The target was ADP-ribosylation factor-like protein 2.

Target sequence: MGLYTIIKKQRRKDKEIRILMLGLDNAGKSTIVKKISGEDVTTISPTVGFNIKTLIWDCYKLNIWDIGGQKVLRGYWRNYFECTDAIVWTVDLTDRMRVKECCEVLKILLKEDRLLGTSLLILGNKCDMESGMDIEELKSYLELEDITSHSYNIFKVSALLGLKLYDAFKWLIEDIEKKKYRS

Starting minibinder sequence: NKEVERLYKEMKEEIARLSKEAEELLEKYGGDEKVGYLIHRYYIRKIFKSHDEYNRKIDEARNQ

Backbone model:
């Protein structure tokens, strides 16, 4: 029946989520992806500055694109923006020297037309280190109160210890779900 | 599921081939920033299409 085929096709489309993992170099993005990965992880690592990991989260297939964050690679980021459901912005909580750069890069990123309507998850990584920024410092340095173009949330996480990572991604998936199923 | 495994293998090979082509052209012509950007854009778009197409086929194979 054509109707059942259409319904089945729509349900499969709605269960696939594309996530871009972005941030400055050395923020711990790859470790975060490794920690949230399960046994159903498919990894594709071509030579052109990204990795794809596909994992199952509840009823969703997450296609996570881990994009290189080195300064010379940031000019290429916009080539990944099409058909993106969410951005995960990863910040090293211990890197006070670059937090202003992190704010500036994020602000440029959020002005991209191709990212309008995407969910934004901000991860303050390395919270296991006592000298790092707290949440209120990070919110202030990143000027998050100025963000009106995207629904967002922020979590302190430790990729090394796995702290709060599942809570953060649970919020992200729920936020994406509201956008894809809201009529 | 042998069909699913075959499709994953084909996807990896296709994306690796596209990536290698991109790398070779970027090595030859990527010294010009405009040319390098366009080469990268062209291949990332092809990789996105390939990834999407294979994921669709894999989902269909799992539902059979």
């Amino acid at each position: 029946m054509g109707l059942y085929t259409i319904i089945k096709k729509q349900r499969r489309k709605d269960k696939e989520i594309r996530i871009l993992m972005l941030g400055l170099d050395n923020a711990g993005k790859s470790t975060i992806v490794k920690k949230i990965s399960g046994e159903d992880v498919t990894t594709i690592s071509p030579t052109v500055g990204f990795n794809i990991k596909t994992l199952i989260w509840d009823c969703y297939k997450l296609n996570i694109w881990d994009i290189g964050g080195q300064k010379v690679l940031r000019g290429y980021w916009r080539n990944y923006f099409e058909c993106t459901d969410a951005i995960v912005w990863t910040v090293d909580l211990t890197d006070r020297m670059r937090v202003k750069e992190c704010c500036e890069v994020l602000k440029i990123l959020l002005k991209e037309d191709r990212l309008l309507g995407t969910s934004l998850l901000i991860l303050g990584n390395k919270c296991d280190m006592e000298s790092g920024m707290d949440i209120e410092e990070l919110k202030s340095y990143l000027e998050l109160e100025d963000i009106t173009s995207h629904s967002y949330n922020i979590f302190k996480v430790s990729a090394l210890l796995g702290l709060k990572l599942y809570d953060a991604f649970k919020w992200l998936i729920e936020d994406i779900e509201k956008k894809k199923y809201r009529s | 599921n042998k069909e699913v495994e075959r499709l994953y293998k084909e996807m990896k090979e296709e994306i690796a081939r596209l990536s290698k082509e991109a790398e070779e052209l970027l090595e030859k012509y990527g010294g010009d920033e405009k040319v390098g950007y366009l080469i990268h854009r062209y291949y990332i778009r092809k990789i996105f299409k390939s990834h999407d197409e294979y994921n669709r086929k894999i989902d269909e194979a799992r539902n059979q």

All structures were computer models, and effects on binding were predicted from their interfaces rather than measured.

## Design 1: p.Ile44Met and p.Phe48Trp

Both substitutions lay in binder helix 2, where Ile44 rested against target Phe50, Asn79 and Tyr80, and Phe48 against target Arg18, Trp65 and Tyr80. Predicted binding deteriorated sharply, and the starting sequence remained the running best. No reliable complex emerged. This largely aromatic surface may not have accommodated the longer and bulkier side chains, although neither could be blamed individually.

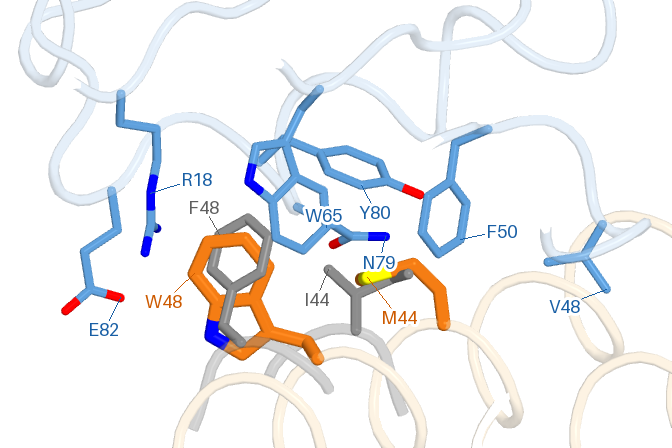
Binder p.Ile44Met and p.Phe48Trp beside target Phe50, Trp65 and Tyr80, with old side chains gray, new ones orange and target residues blue. Dashes in these pictures mark polar contacts in a single prediction; a bond that most other predictions lack is treated as absent in the text.

## Design 2: p.Asp52Glu and p.Asn63Trp

In helix 2, binder Asp52 formed a salt bridge with target Arg18 near the like-charged Glu16, while binder Asn63 grazed target Arg12. Judged against the running best, the pair conferred essentially no change in predicted binding and was not retained. Glu52 kept the bridge without the Glu16 proximity, Trp63 lay against target Lys8 and Lys9, and binder Tyr8 gained a hydrogen bond to the target Thr43 backbone. These additions brought no evident benefit.

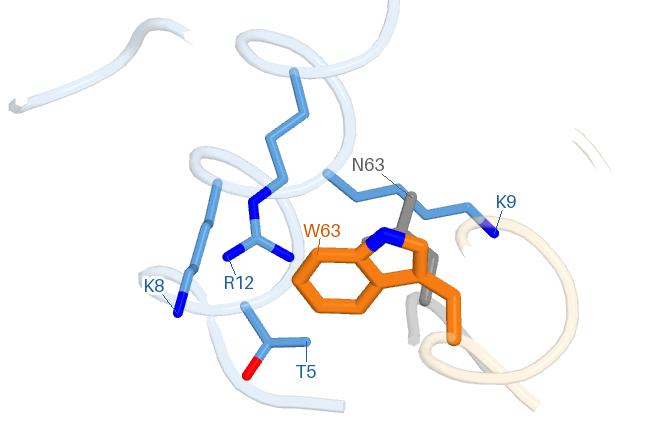
Binder p.Asn63Trp beside target Lys8, Lys9 and Arg12.

## Design 3: p.Phe48Met

This substitution replaced the helix 2 ring that contacted target Arg18, Trp65 and Tyr80. Compared with the running best, it was predicted to enhance affinity and was carried forward. Met48 retained Trp65 and Tyr80 but not Arg18, and binder Ile47 lost its contact with Trp65. Flexible methionine may have fitted the aromatic surface better than a rigid ring, although the contacts alone did not explain the gain.

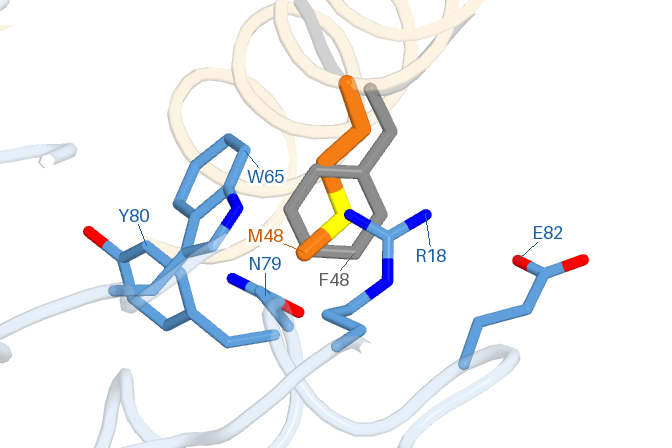
Binder p.Phe48Met beside target Arg18, Trp65 and Tyr80.

## Design 4: p.Ile44Leu and p.Asp59Glu

On helix 2, binder Ile44 met target Phe50, Asn79 and Tyr80, and Asp59 formed a salt bridge with target Lys61 near Glu16. With both substitutions in place, the binder was predicted to fall far below the running best, and they were discarded. It could not be positioned with confidence. As in design 1, the β-branched shape of isoleucine may have mattered, but neither design isolated it.

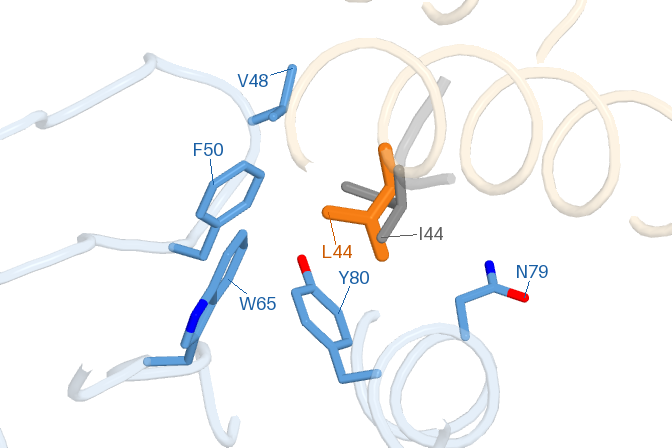
Binder p.Ile44Leu beside target Phe50, Asn79 and Tyr80.

## Design 5: p.Ile15His and p.His51Trp

Binder Ile15, in helix 1, contacted target Ile44 and Pro46, while His51, in helix 2, lay across target strand residues Ile52, Asn63 and Trp65. Upon substitution, the complex was predicted to form far less readily, so the running best stood. No dependable model resulted. A polar ring at a hydrophobic contact, or an oversized indole against the strands, could have been responsible.

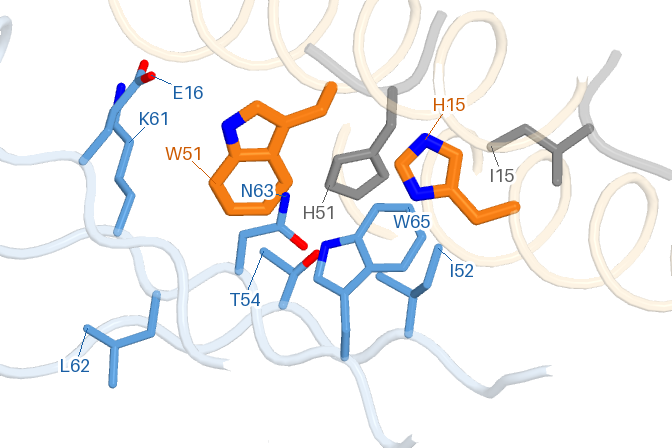
Binder p.His51Trp and p.Ile15His, with target Ile52, Asn63 and Trp65.

## Design 6: p.Asn55Ser

Binder Asn55, in helix 2, formed a hydrogen bond with target Asn63. Shortening it to serine made no appreciable difference to predicted complex formation, and asparagine was kept. Ser55 bonded instead to target Glu16 and Lys61, suggesting an exchange of polar interactions of similar value.

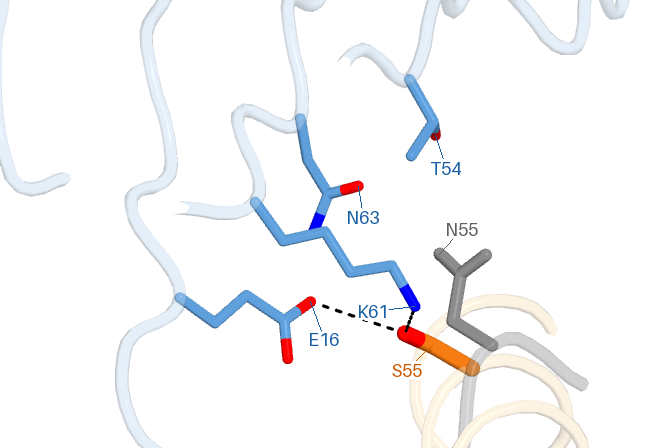
Binder p.Asn55Ser beside target Glu16, Lys61 and Asn63.

## Design 7: p.Met48Pro

Binder Met48 rested on target Trp65 and Tyr80 from within helix 2. With proline there, predicted binding deteriorated greatly, and methionine stayed. No credible bound arrangement was found. Proline lacks the backbone amide hydrogen needed for helical bonding, so it probably distorted the helix while also removing a useful hydrophobic side chain.

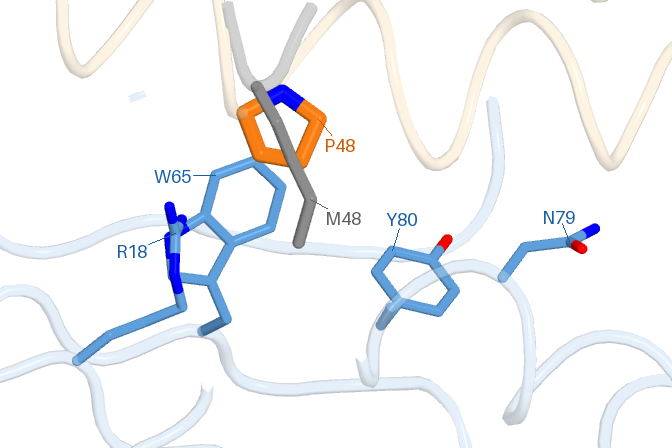
Binder p.Met48Pro, superimposed on the earlier design's pose, beside target Trp65 and Tyr80.

## Design 8: p.Ser19Ala

Binder Ser19, in helix 1, contacted target loop residues Pro46 and Val48 and hydrogen-bonded to Thr47, including its backbone. Judged against the running best, alanine conferred improved predicted binding and was adopted. Ala19 gave up the hydrogen bonds but kept both nonpolar contacts, while binder Tyr8, Lys12 and Ile47 gained contacts with target Val41, Ile44 and Trp65, respectively. A small, helix-favoring side chain may have seated the binder better against this loop.

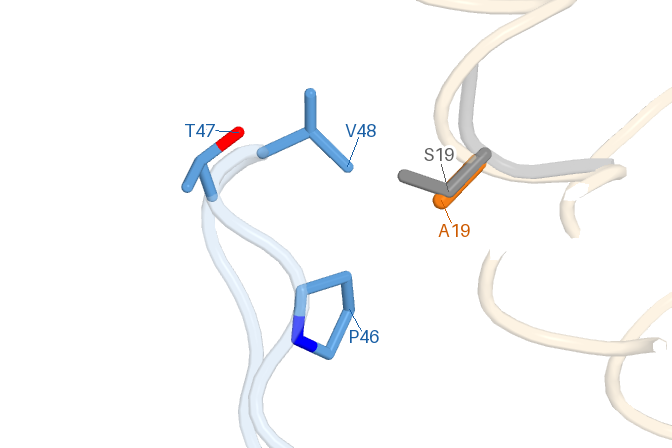
Binder p.Ser19Ala beside target Pro46, Thr47 and Val48.

## Design 9: p.Arg62Trp

Near the end of helix 2, binder Arg62 only brushed target Val41. Tryptophan was predicted to reduce affinity relative to the running best and was rejected. Trp62 found no stable partner, and binder Met11 lost contact with target Ile44. The exposed ring apparently offered nothing to offset a shift elsewhere in the interface.

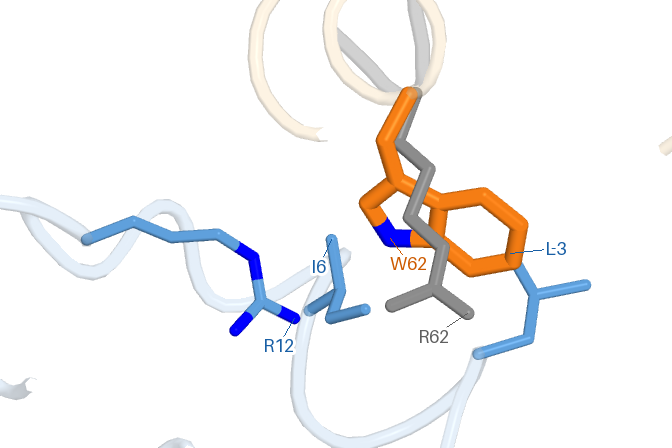
Binder p.Arg62Trp, with the earlier binder superimposed on the new pose, and target Leu3, Ile6 and Arg12.

## Design 10: p.His40Thr and p.His51Leu

In helix 2, binder His40 nestled against target Tyr76, Asn79 and Tyr80, hydrogen-bonding to the last two, while His51 contacted target Ile52, Asn63 and Trp65. With both replaced, the binder was predicted to underperform the running best severely, and the histidines were kept. Its placement was uncertain. Loss of the His40 hydrogen bonds was a plausible cause, but could not be separated from loss of the ring at position 51.

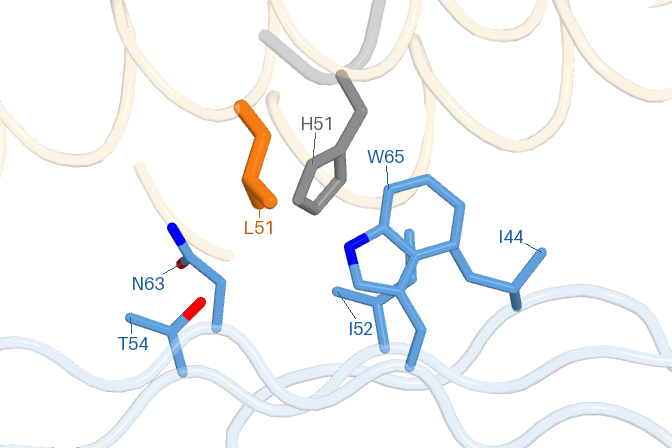
Binder p.His51Leu beside target Ile52, Asn63 and Trp65.

## Design 11: p.Arg41Leu

Binder Arg41, in helix 2, leaned on target Asn79. Upon substitution, the complex was predicted to form less readily, and arginine was retained. Leu41 touched the same residue, so the contacts did not explain the loss. A purely nonpolar side chain may have suited this polar neighbor less well.

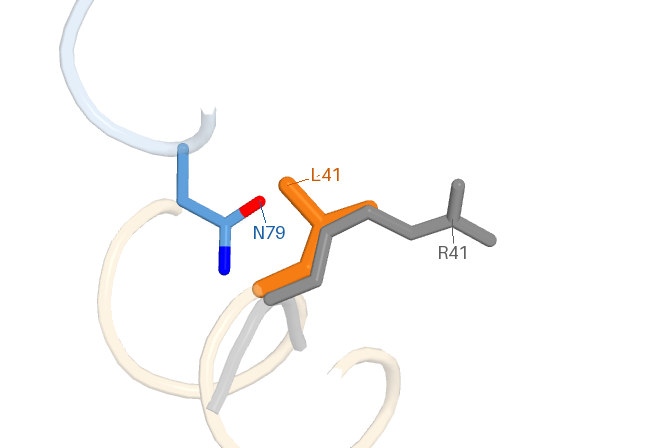
Binder p.Arg41Leu beside target Asn79.

## Design 12: p.Glu23Gln and p.Asp59Thr

Binder Glu23, in helix 1, hydrogen-bonded to target Thr47 and contacted Val48, while Asp59, in helix 2, paired with target Lys61 near Glu16. The predicted consequence for complex formation was a gain, and both substitutions were carried forward. Gln23 only skimmed Thr47 and Val48, Thr59 met target Asp14, and binder Met48 reached target Arg18. Relieving repulsion from Glu16 may have outweighed the lost salt bridge, although the two substitutions were not separated.

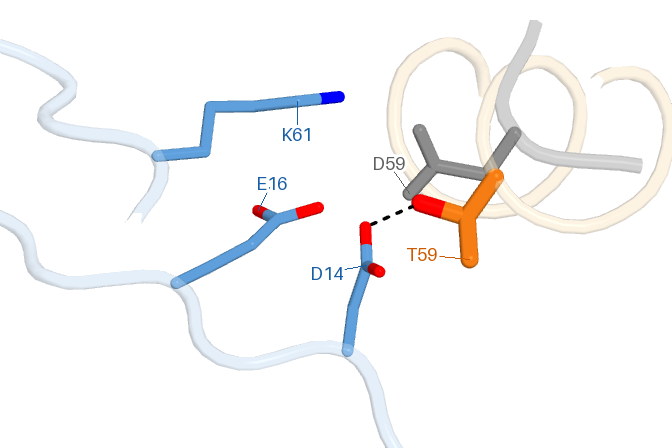
Binder p.Asp59Thr beside target Asp14, Glu16 and Lys61.

## Design 13: p.Ala19Ser and p.Thr59Asp

These substitutions restored a starting residue in each helix. Binder Ala19 had contacted target Pro46 and Val48, and Thr59 target Asp14. Predicted binding deteriorated markedly, and neither reversion was kept. Asp59 again paired with target Lys61 near Glu16, but Ser19 did not recover its hydrogen bonds and only grazed target Ile44, Val48 and Phe50. Binder Tyr8 and Met11 lost their strand contacts, while Gln23 met target Ser45 and Leu26 met target Thr47 and Val48. Helix 1 thus seemed to have shifted, and Ala19, Thr59 or both appeared important alongside Gln23.

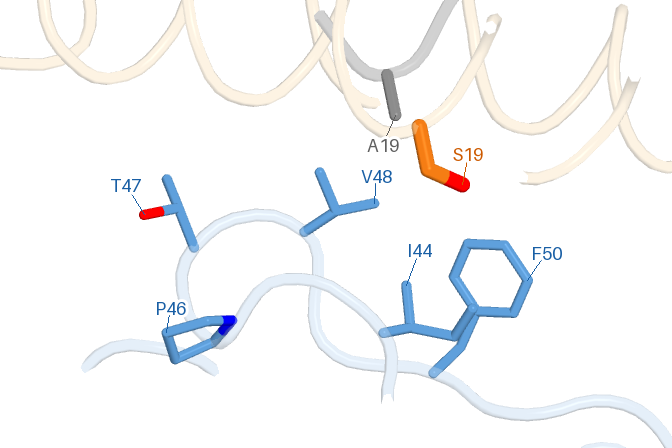
Binder p.Ala19Ser beside target Ile44, Pro46, Val48 and Phe50.

## Design 14: p.Lys12Thr and p.Ile47Leu

Binder Lys12, in helix 1, hydrogen-bonded to target Thr42 and lay along target Ile44, while Ile47, in helix 2, contacted target Phe50 and Trp65. Judged against the running best, the pair conferred greatly diminished predicted binding and was dropped. No trustworthy complex was obtained. Threonine may have lacked the reach of lysine, or leucine may have fitted the aromatic rings poorly.

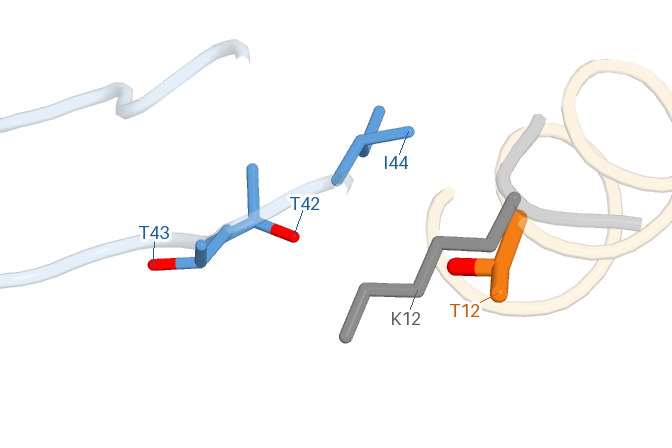
Binder p.Lys12Thr, superimposed on the earlier design's pose, beside target Thr42, Thr43 and Ile44.

## Design 15: p.Ala22Leu and p.Asn55Gln

Binder Ala22, in helix 1, scarcely reached target Val48, and Asn55, in helix 2, now made only glancing contact with target Glu16, Lys61 and Asn63. With both lengthened, the binder was predicted to outbind the running best, which it replaced. Leu22 and Gln23 engaged target Val48 as binder Ala19 released it. Gln55 hydrogen-bonded to target Thr54, Lys61 and Asn63, and Thr59 to target Glu16. The longer side chains plausibly closed one nonpolar and one polar gap, although neither could be credited alone.

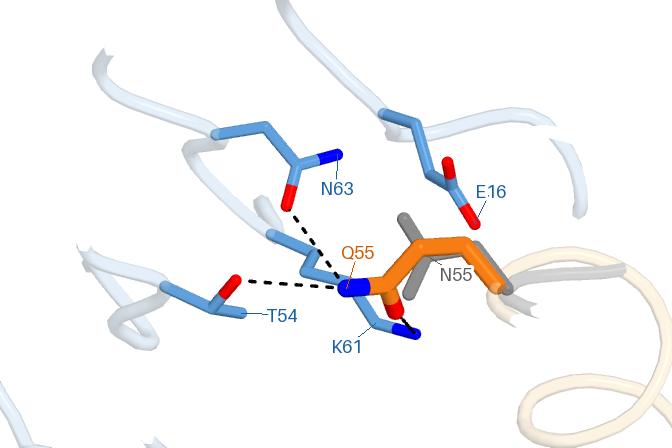
Binder p.Asn55Gln beside target Thr54, Lys61 and Asn63.

## Requirements of the interface

Design 15 was the overall best and was predicted to bind far better than the start. It carried p.Ser19Ala, p.Ala22Leu, p.Glu23Gln, p.Phe48Met, p.Asn55Gln and p.Asp59Thr.

Final sequence: NKEVERLYKEMKEEIARLAKELQELLEKYGGDEKVGYLIHRYYIRKIMKSHDEYQRKITEARNQ

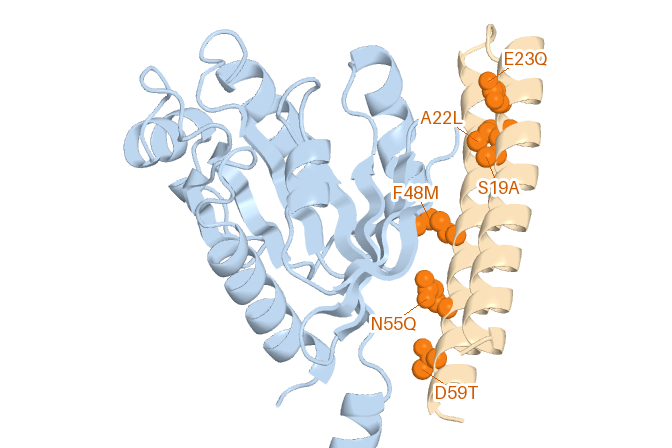
The final complex, with the target pale blue, the binder pale orange and side chains differing from the start as orange spheres.

The predictions favored a hydrophobic center of binder Ile44, Ile47 and flexible Met48 over target Phe50, Trp65 and Tyr80. On one side, binder Tyr37, His40 and Arg41 supplied polar groups and packing around target Asn79. On the other, binder His51 covered the target strands, Asp52 paired with target Arg18, and neutral Gln55 and Thr59 hydrogen-bonded around target Lys61. Along helix 1, the models favored Tyr8, Met11, Lys12 and Ile15 against the target strand from Val41 to Ile44, followed by small Ala19, larger Leu22 and polar Gln23 against the adjoining loop.

The predictions disfavored proline at binder position 48, leucine at 41 and tryptophan at 62. Less certainly, because these substitutions came in pairs, they argued against added bulk at 48, restoring Ser19 with Asp59, and replacing binder Lys12, Ile15, His40, Ile44, Ile47 or His51, even by an exchange as modest as isoleucine to leucine.